# Exploring replacements in a minibinder for a protein adenylyltransferase

The target is a protein adenylyltransferase from Thermoactinomycetaceae.

Target sequence: MDPMKLEKFEKRATSLRLFALENSPIYGRFNFQHLQKMHKYIFQDVYEWAGKIREEDIFKGETMFARTLFIQNVSKDIFRSLSGEKNLKGLMVDEFCQRAAHYHAEINMLHPFREGNGRTQREFIRTLALNAGYELNWKHLDKETILKATIKSITDTKDLQEVIFSCISNHQPDKSLTRFYQSCDVDRGR

Starting binder sequence: MPFFDLDDDDLDFLKNYFSENGIDLSKEELQQALQNFLNGDDDKISDEDKKALQEFFDFDDDD

Structure prediction before any mutation:
Amino acid sequence: MDPMKLEKFEKRATSLRLFALENSPIYGRFNFQHLQKMHKYIFQDVYEWAGKIREEDIFKGETMFARTLFIQNVSKDIFRSLSGEKNLKGLMVDEFCQRAAHYHAEINMLHPFREGNGRTQREFIRTLALNAGYELNWKHLDKETILKATIKSITDTKDLQEVIFSCISNHQPDKSLTRFYQSCDVDRGR
Amino acid sequence: MPFFDLDDDDLDFLKNYFSENGIDLSKEELQQALQNFLNGDDDKISDEDKKALQEFFDFDDDD
């Protein structure tokens, strides 16, 4: 296949899958398996290993992500903490954004997949927002701004908190968004 | 090229999205345009449809 056509296919197929999730999000318990289901759905047309944990340690620049041997244990700590915070339900918008930035940064450092971690973790946070009654649209900001805030979140999540706040359209929780998300339990669980 | 398969509800949702943006395609026309777009066969898509698809999908690198 022409390398240019393959690159176009990857971007277009994953973008189309992400758009489909706006219509019908993947329902789950906000645990590691829920994150894996999102990755599989988004990348199933592109990677035969979609949804599978990487088997090699990886770096970006000087940043070392979680070692492969520890991915399962680190993930348990992250997602148990999230569950202990009731999946961020009941928070006012400022606190939701602060805690969402924290979990986005924690999942970013986990980095469990060979590729597609960024798109998957953004969809996870968008779905978390829906369950909490917030409409989050990552398209509201340019990708460069989001990427810079994500990289900086390794040491300071303040910019990422502000990015998430800027992408949320409703500053009061909306129960209809939560009901919409929870209605998806039947649609994709079959 | 890999087969891309949206279910009917997702296709309805996408069709309604384009209709709201002034582009009325039948499901068959939309499915063909999407397949051409996904395969990178931009020359098989009308300029109007390509512009709408690109506006919708032209973003996001993975980190």
């Amino acid at each position: 296949m022409d390398p240019m056509k393959l690159e176009k296919f990857e971007k277009r197929a994953t973008s189309l899958r992400l758009f489909a999730l706006e219509n019908s999000p993947i329902y789950g318990r906000f645990n590691f398996q829920h994150l894996q289901k999102m990755h599989k759905y988004i990348f199933q047309d592109v990677y035969e290993w979609a949804g599978k944990i990487r088997e090699e340690d990886i770096f970006k620049g000087e940043t070392m992500f979680a070692r492969t041997l520890f991915i399962q244990n680190v993930s348990k700590d992250i997602f148990r903490s999230l569950s202990g915070e009731k999946n961020l339900k009941g928070l006012m918008v400022d606190e939701f954004c602060q805690r969402a930035a924290h979990y986005h940064a924690e999942i970013n450092m986990l980095h469990p997949f060979r590729e597609g971690n960024g798109r998957t973790q953004r969809e996870f946070i968008r779905t978390l927002a829906l369950n909490a009654g917030y409409e989050l649209n990552w398209k509201h900001l340019d990708k460069e701004t989001i990427l810079k805030a994500t990289i900086k979140s390794i040491t300071d999540t303040k910019d990422l908190q502000e990015v998430i706040f800027s992408c949320i359209s409703n500053h009061q929780p909306d129960k209809s968004l939560t009901r919409f998300y929870q209605s998806c339990d039947v649609d994709r669980g079959r | 090229m890999p087969f891309f398969d949206l279910d009917d509800d997702d296709l309805d949702f996408l069709k309604n999205y384009f209709s709201e943006n002034g582009i009325d395609l039948s499901k068959e026309e939309l499915q063909q345009a999407l397949q051409n777009f996904l395969n990178g066969d931009d020359d098989k898509i009308s300029d109007e449809d390509k512009k709408a698809l690109q506006e919708f999908f032209d973003f996001d690198d993975d980190d």

All structures and binding effects described here are predicted by computation rather than measured in a laboratory.

## L6V, D42K, F57M and D60E

The starting design has no reliable placement on the target, so its contacts are unknown. What happens when binder loops take L6V, D42K and D60E, while F57M removes a ring from helix 3?

Predicted affinity decreases, and the start is kept. The variant cannot be placed either, so no contact explains the loss.

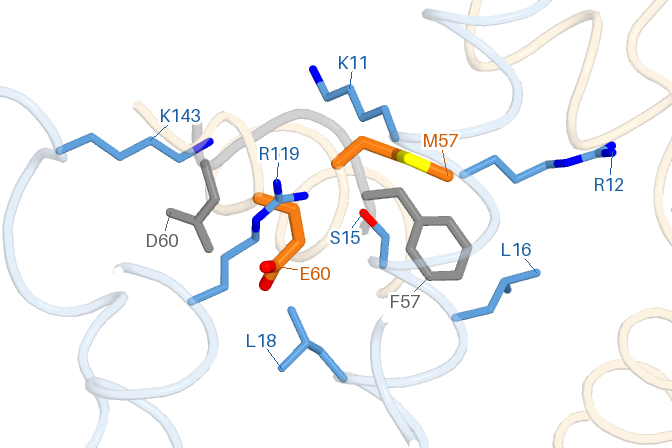
Binder F57M and D60E, with old side chains gray, new ones orange, and target residues including K11, S15, L16 and K143 blue. In every panel, a dashed line is a polar contact in that particular model; only those that persist from model to model count as bonds in the text.

## F4Q and F56Y

Does the binder benefit from more polarity, with glutamine for loop residue F4 and tyrosine for F56 in helix 3?

The pair is expected to hurt and is dropped. Reduced hydrophobic character may matter, but there is no dependable pose to confirm it.

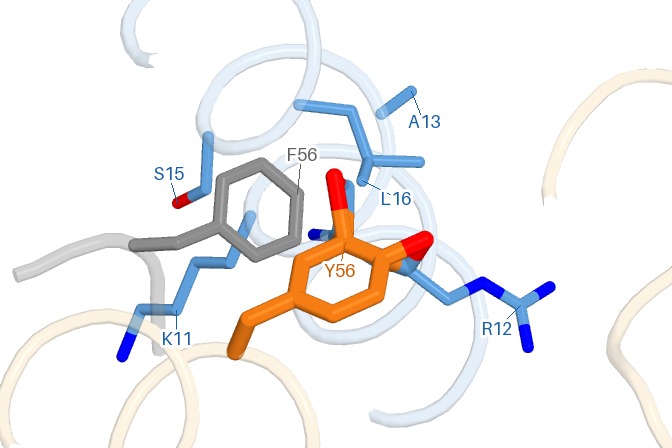
Binder F56Y near target R12, S15 and L16, with the old binder overlaid on the new pose.

## P2F and D41E

What if the binder's loops trade a rigid proline for an aromatic ring and lengthen an acidic side chain?

Predicted affinity stays about the same, and the placement remains uncertain. Neither replacement is kept.

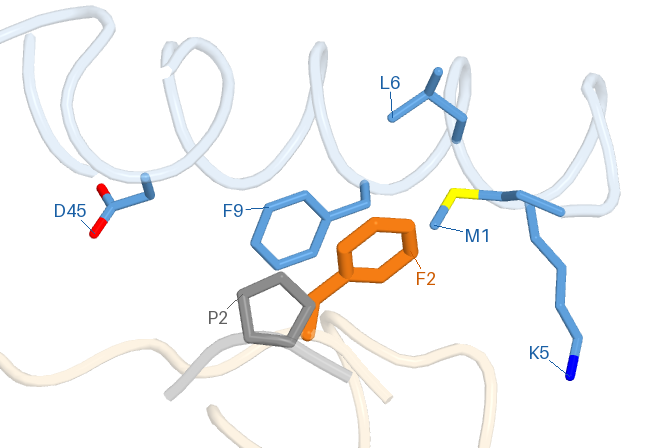
Binder P2F beside target M1, K5 and F9.

## L6S and F13Y

How does the binder fare with a small polar serine at loop position 6 and a hydroxyl added to F13 in helix 1?

Its predicted affinity falls, so the start stands. Both replacements make oily side chains more polar, a possible cause that the unresolved pose cannot verify.

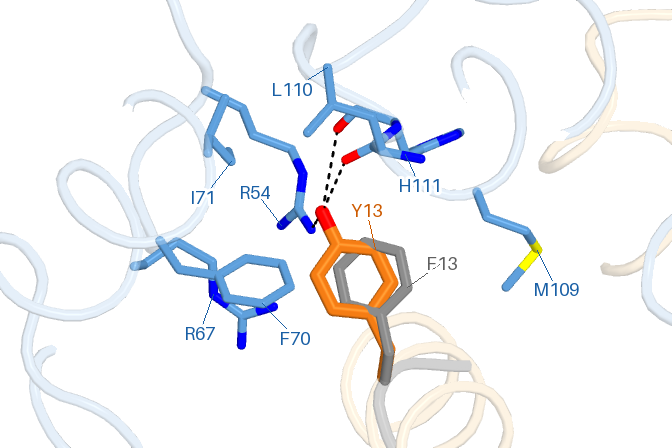
Binder F13Y near target R67, F70 and I71, with the old binder overlaid on the new pose.

## G40E and D62L

Suppose one binder loop gains an acid at position 40 and the tail swaps an acid for leucine at 62. Does the prediction move?

Expected affinity is essentially unchanged, and the pair is set aside. Contacts do appear: binder E40 forms a salt bridge with target K8, while binder L62 lies against target R122, K143, I146 and L147 and makes a backbone hydrogen bond to that arginine. Plausible contacts need not bring a gain.

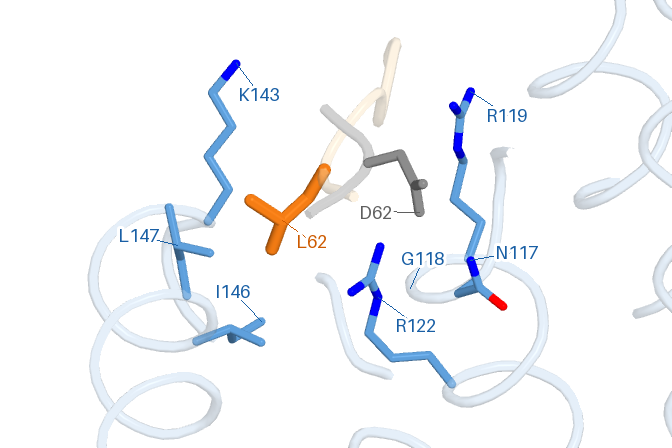
Binder D62L among target R122, K143, I146 and L147.

## P2L and L34W

Would larger hydrophobic groups suit the binder, with leucine at loop position 2 and tryptophan in helix 2?

Together they are expected to hurt and are discarded. Tryptophan might crowd its neighbors, though without a trustworthy placement that is conjecture.

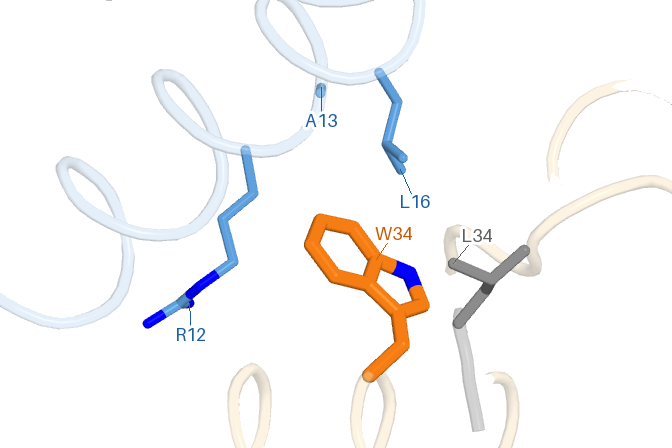
Binder L34W beside target R12, A13 and L16.

## F56M and D63Q

What follows when flexible methionine replaces a ring in the binder's helix 3 and its terminal aspartate becomes neutral glutamine?

Predicted affinity drops, leaving the start in place. The complex is too uncertain to show why.

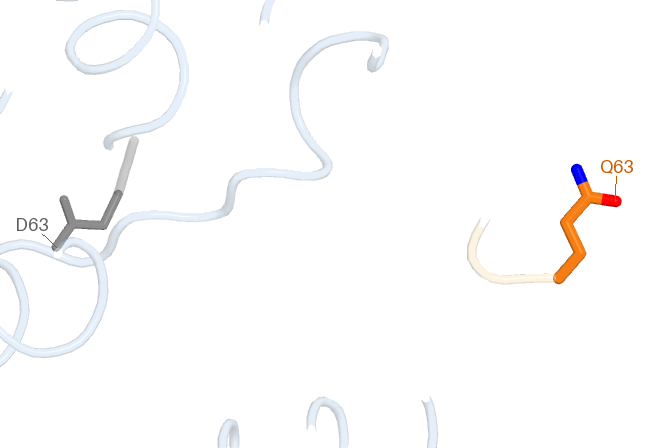
Binder D63Q, with the old binder overlaid on the new pose and no target residue close enough to draw.

## D10I and F37W

Does it matter if the binder's helix 1 exchanges an acid for isoleucine while helix 2 receives a larger ring?

Predicted affinity hardly moves, and neither replacement carries forward. Binder I10 rests on target A20, and binder W37 meets target R12 through packing and a backbone hydrogen bond. These pairings are chemically reasonable but yield no clear net advantage.

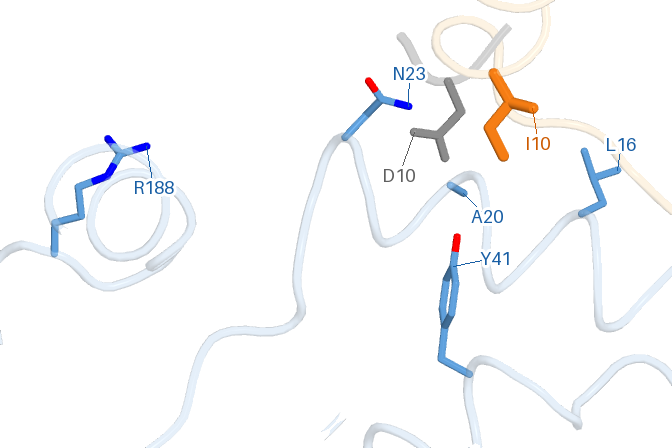
Binder D10I near target A20, N23 and Y41.

## F56D and F59Y

What comes of turning binder F56 in helix 3 into aspartate and F59 in the tail into tyrosine?

The variant is expected to bind less well and is dropped. Its contacts are unresolved, although aspartate's low preference for helices could contribute.

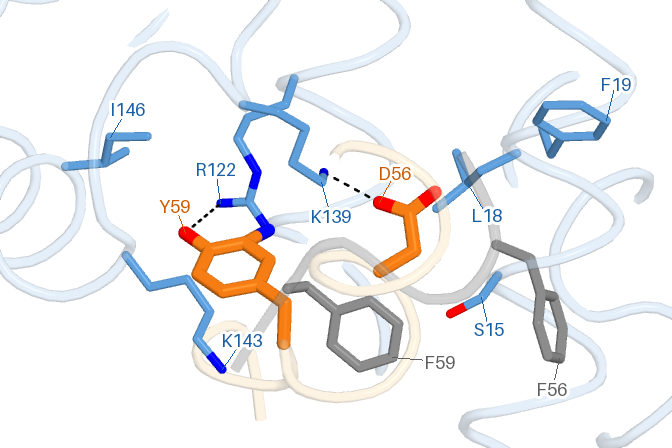
Binder F56D and F59Y near target F19, K139 and K143, with the old binder overlaid on the new pose.

## D61Q and D63Q

How does the binder respond when two acids in its tail become neutral glutamines?

Computed affinity stays roughly level, with no clear docking arrangement. The start remains the best design so far.

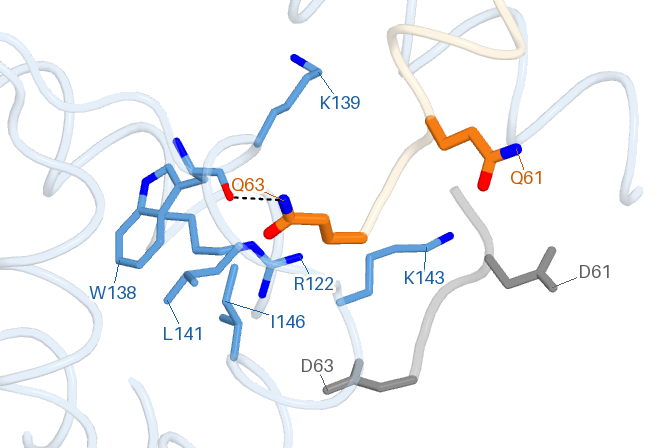
Binder D61Q and D63Q near target R122, K139 and K143, with the old binder overlaid on the new pose.

## D42N, F57G, D60E and D62N

Here two binder loop acids become amides, another lengthens, and F57 in helix 3 loses its side chain. Which way does the prediction go?

Predicted affinity decreases, and all four are discarded. Glycine could loosen the helix and remove hydrophobic packing, but no reliable contacts establish the cause.

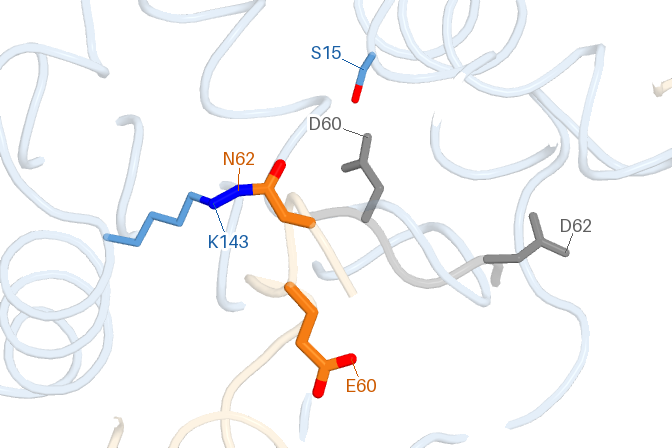
Binder D62N and D60E with target S15 and K143, the old binder overlaid on the new pose.

## G40R and F59L

What about arginine for the binder's loop glycine at 40, together with leucine for its tail phenylalanine at 59?

This combination is expected to hurt and is not kept. Losing glycine may restrict the loop, though the uncertain pose leaves the reason open.

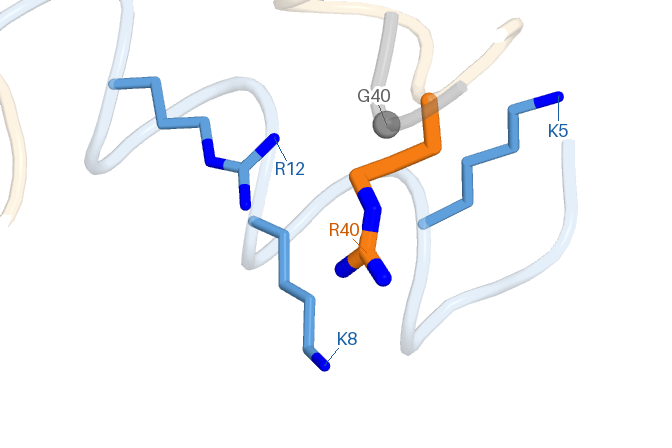
Binder G40R near target K5, K8 and R12.

## P2E and L6I

Does the binder's opening loop prefer glutamate to proline and isoleucine to leucine?

The pair makes little difference to predicted affinity, so the start is retained. Binder I6 makes a hydrophobic contact with target L16, while binder E2 finds no lasting partner.

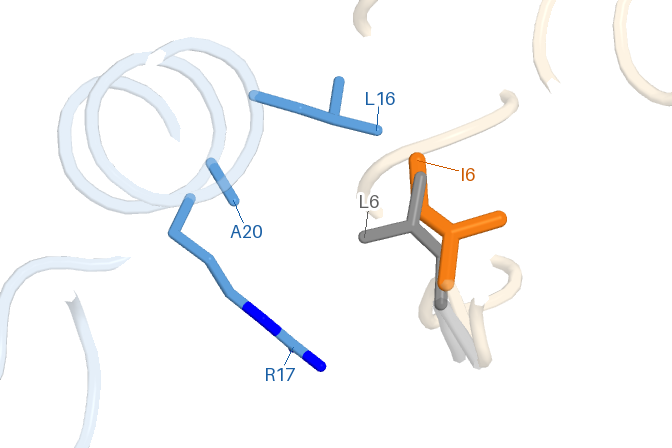
Binder L6I beside target L16, R17 and A20.

## D9F and F59G

What happens if the binder gains a phenylalanine in place of an acid in helix 1 and gives one up for glycine in its tail?

Predicted affinity increases, making this the best design so far. Binder F9 settles against target L16, R17 and A20, while binder G59 only grazes target K143. A ring plausibly suits this patch of leucine, alanine and arginine's hydrocarbon stem better than aspartate does. A freer tail may also contribute, and both replacements carry forward.

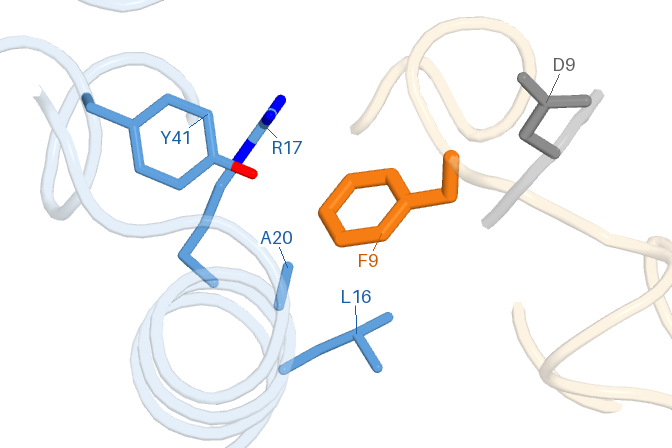
Binder D9F near target L16, R17 and A20, with the old binder overlaid on the new pose.

## D5R, D7T, L38V and D60E

Binder loop residues D5 and D7 have no steady partners. In helix 2, binder L38 lies against target F9, R12 and A13, while tail residue D60 touches target K11 and makes a backbone hydrogen bond to target K143. What do arginine, threonine, valine and glutamate do in their respective places?

Predicted affinity increases greatly, and all four are kept. Binder R5 makes a backbone hydrogen bond to target R17, and binder T7 meets target G189 and R190. Binder V38 keeps leucine's partners and adds a hydrogen bond between its backbone and that of target F9. Binder E60 only brushes target K11, R119 and K143.

Elsewhere, binder L6 now touches target R17, and binder F9 leaves its earlier patch for target S24 and R188. The smaller valine may let helix 2 approach more closely while the opening loop engages, but no single replacement can take the credit.

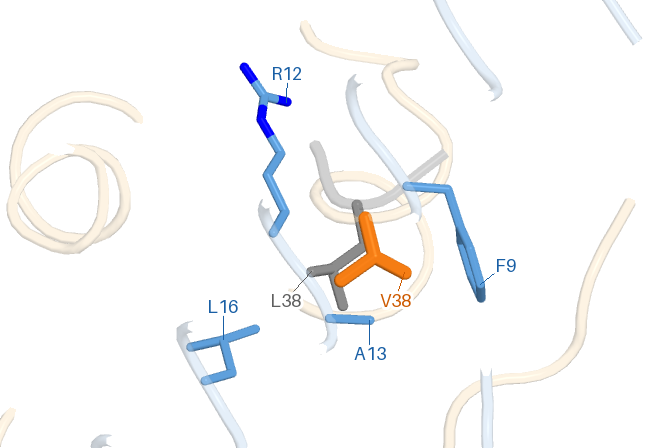
Binder L38V against target F9, R12, A13 and L16.

## Y17F and D58A

Binder Y17 in helix 1 rests against target F19, while binder D58 in the tail has no stable contact. What is the effect of removing the tyrosine's hydroxyl and trimming the acid to alanine?

The pair is expected to help and joins the best design so far. Binder F17 still meets target F19, and binder A58 lightly touches target K11 and R12. Binder F57 takes over from F56 against target F19, and binder D63 gains packing with target G118 and a salt bridge with target R122. A less polar setting for the target's ring, a better seated tail, or both could explain the gain.

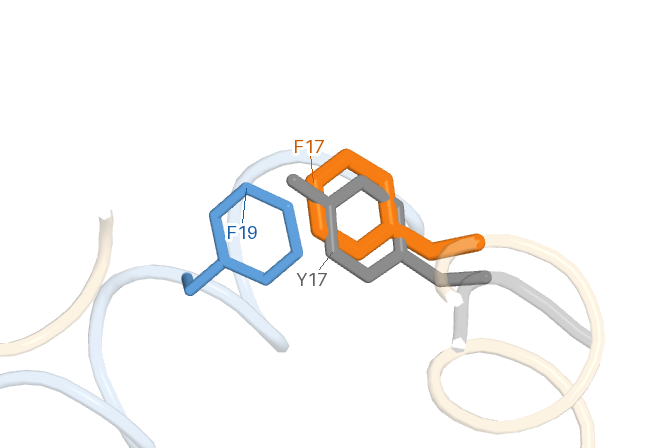
Binder Y17F beside target F19.

## D10Q and Q54R

Binder D10 in helix 1 touches target A20, hydrogen bonds to target Y41 and forms a salt bridge with target R190. Binder Q54 in helix 3 just reaches target R12. What if they become glutamine and arginine?

Predicted affinity decreases sharply, and the variant is rejected. It no longer has a reliable placement. Glutamine cannot keep the salt bridge, and the new arginine may repel target R12, so either could be responsible. D10I was tolerated alongside F37W, but in a design with no established interface to lose.

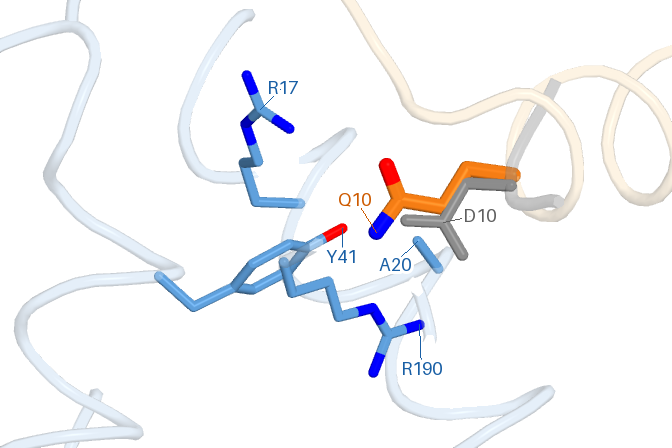
Binder D10Q near target A20, Y41 and R190, with the variant overlaid on the earlier design's pose.

## F13K and F56D

Binder F13 in helix 1 nestles against target F19, A20 and N23, while binder F56 in helix 3 skims target S15. How do lysine and aspartate compare with these rings?

They are expected to hurt severely, and neither is kept. Binder K13 makes only glancing contact with target F19, as does binder D56 with target K139. Binder T7 loses target G189 and R190, though binder D62 now touches target R119.

Lysine probably suits the largely nonpolar patch poorly, and F56 may support the binder's own fold. Every variant replacing either ring lowers predicted affinity, but none changes one alone.

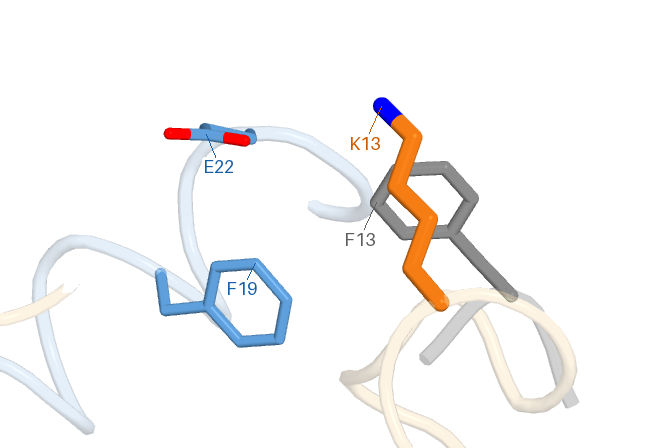
Binder F13K near target F19 and E22, with the old binder overlaid on the new pose.

## The resulting design and what the target favors

The best design overall carries D5R, D7T, D9F, Y17F, L38V, D58A, F59G and D60E. Its predicted affinity is far above that of the start, and its interface is confidently modelled.

Final binder sequence: MPFFRLTDFDLDFLKNFFSENGIDLSKEELQQALQNFVNGDDDKISDEDKKALQEFFAGEDDD

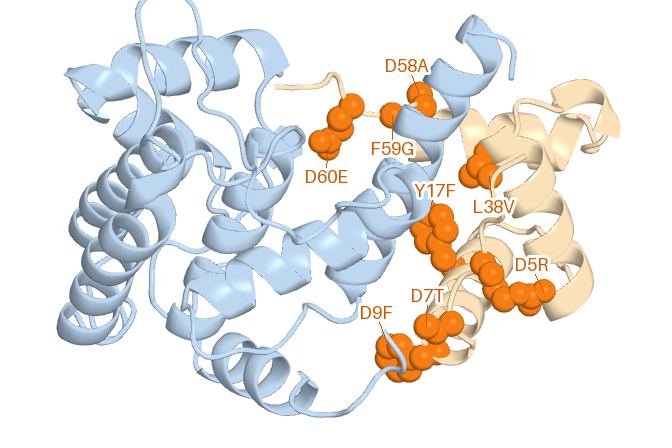
The final complex, with the target pale blue, the binder pale orange, and side chains that differ from the start as orange spheres.

The predictions favor a hydrophobic center. Binder F13, L14, F17 and F57 gather around target F19, while binder F4, L34 and F57 cover target L16. Binder F37 and the compact V38 combine packing with backbone hydrogen bonds to target R12 and F9, respectively. Toward the binder's beginning, R5 and L6 engage target R17, while a small polar T7 and an aromatic F9 reach the target's last residues.

Around this center, the predictions favor acids facing the target's positive charges. Binder D10 pairs with target R190, and binder D41, D42, D61 and D63 pair with target K5, R12, K11 and R122, in that order. Placement matters: the improving variants remove acids from binder positions 5, 7, 9 and 58, and binder D62 still sits near the like charge of target E115.

Because replacements always come in groups, advice about single positions remains an inference. With that limit, the predictions favor keeping an acid at binder position 10, avoiding positive charge at 54, and preserving phenylalanine at 13, 56 and 57, especially against charged replacements at 13 and 56.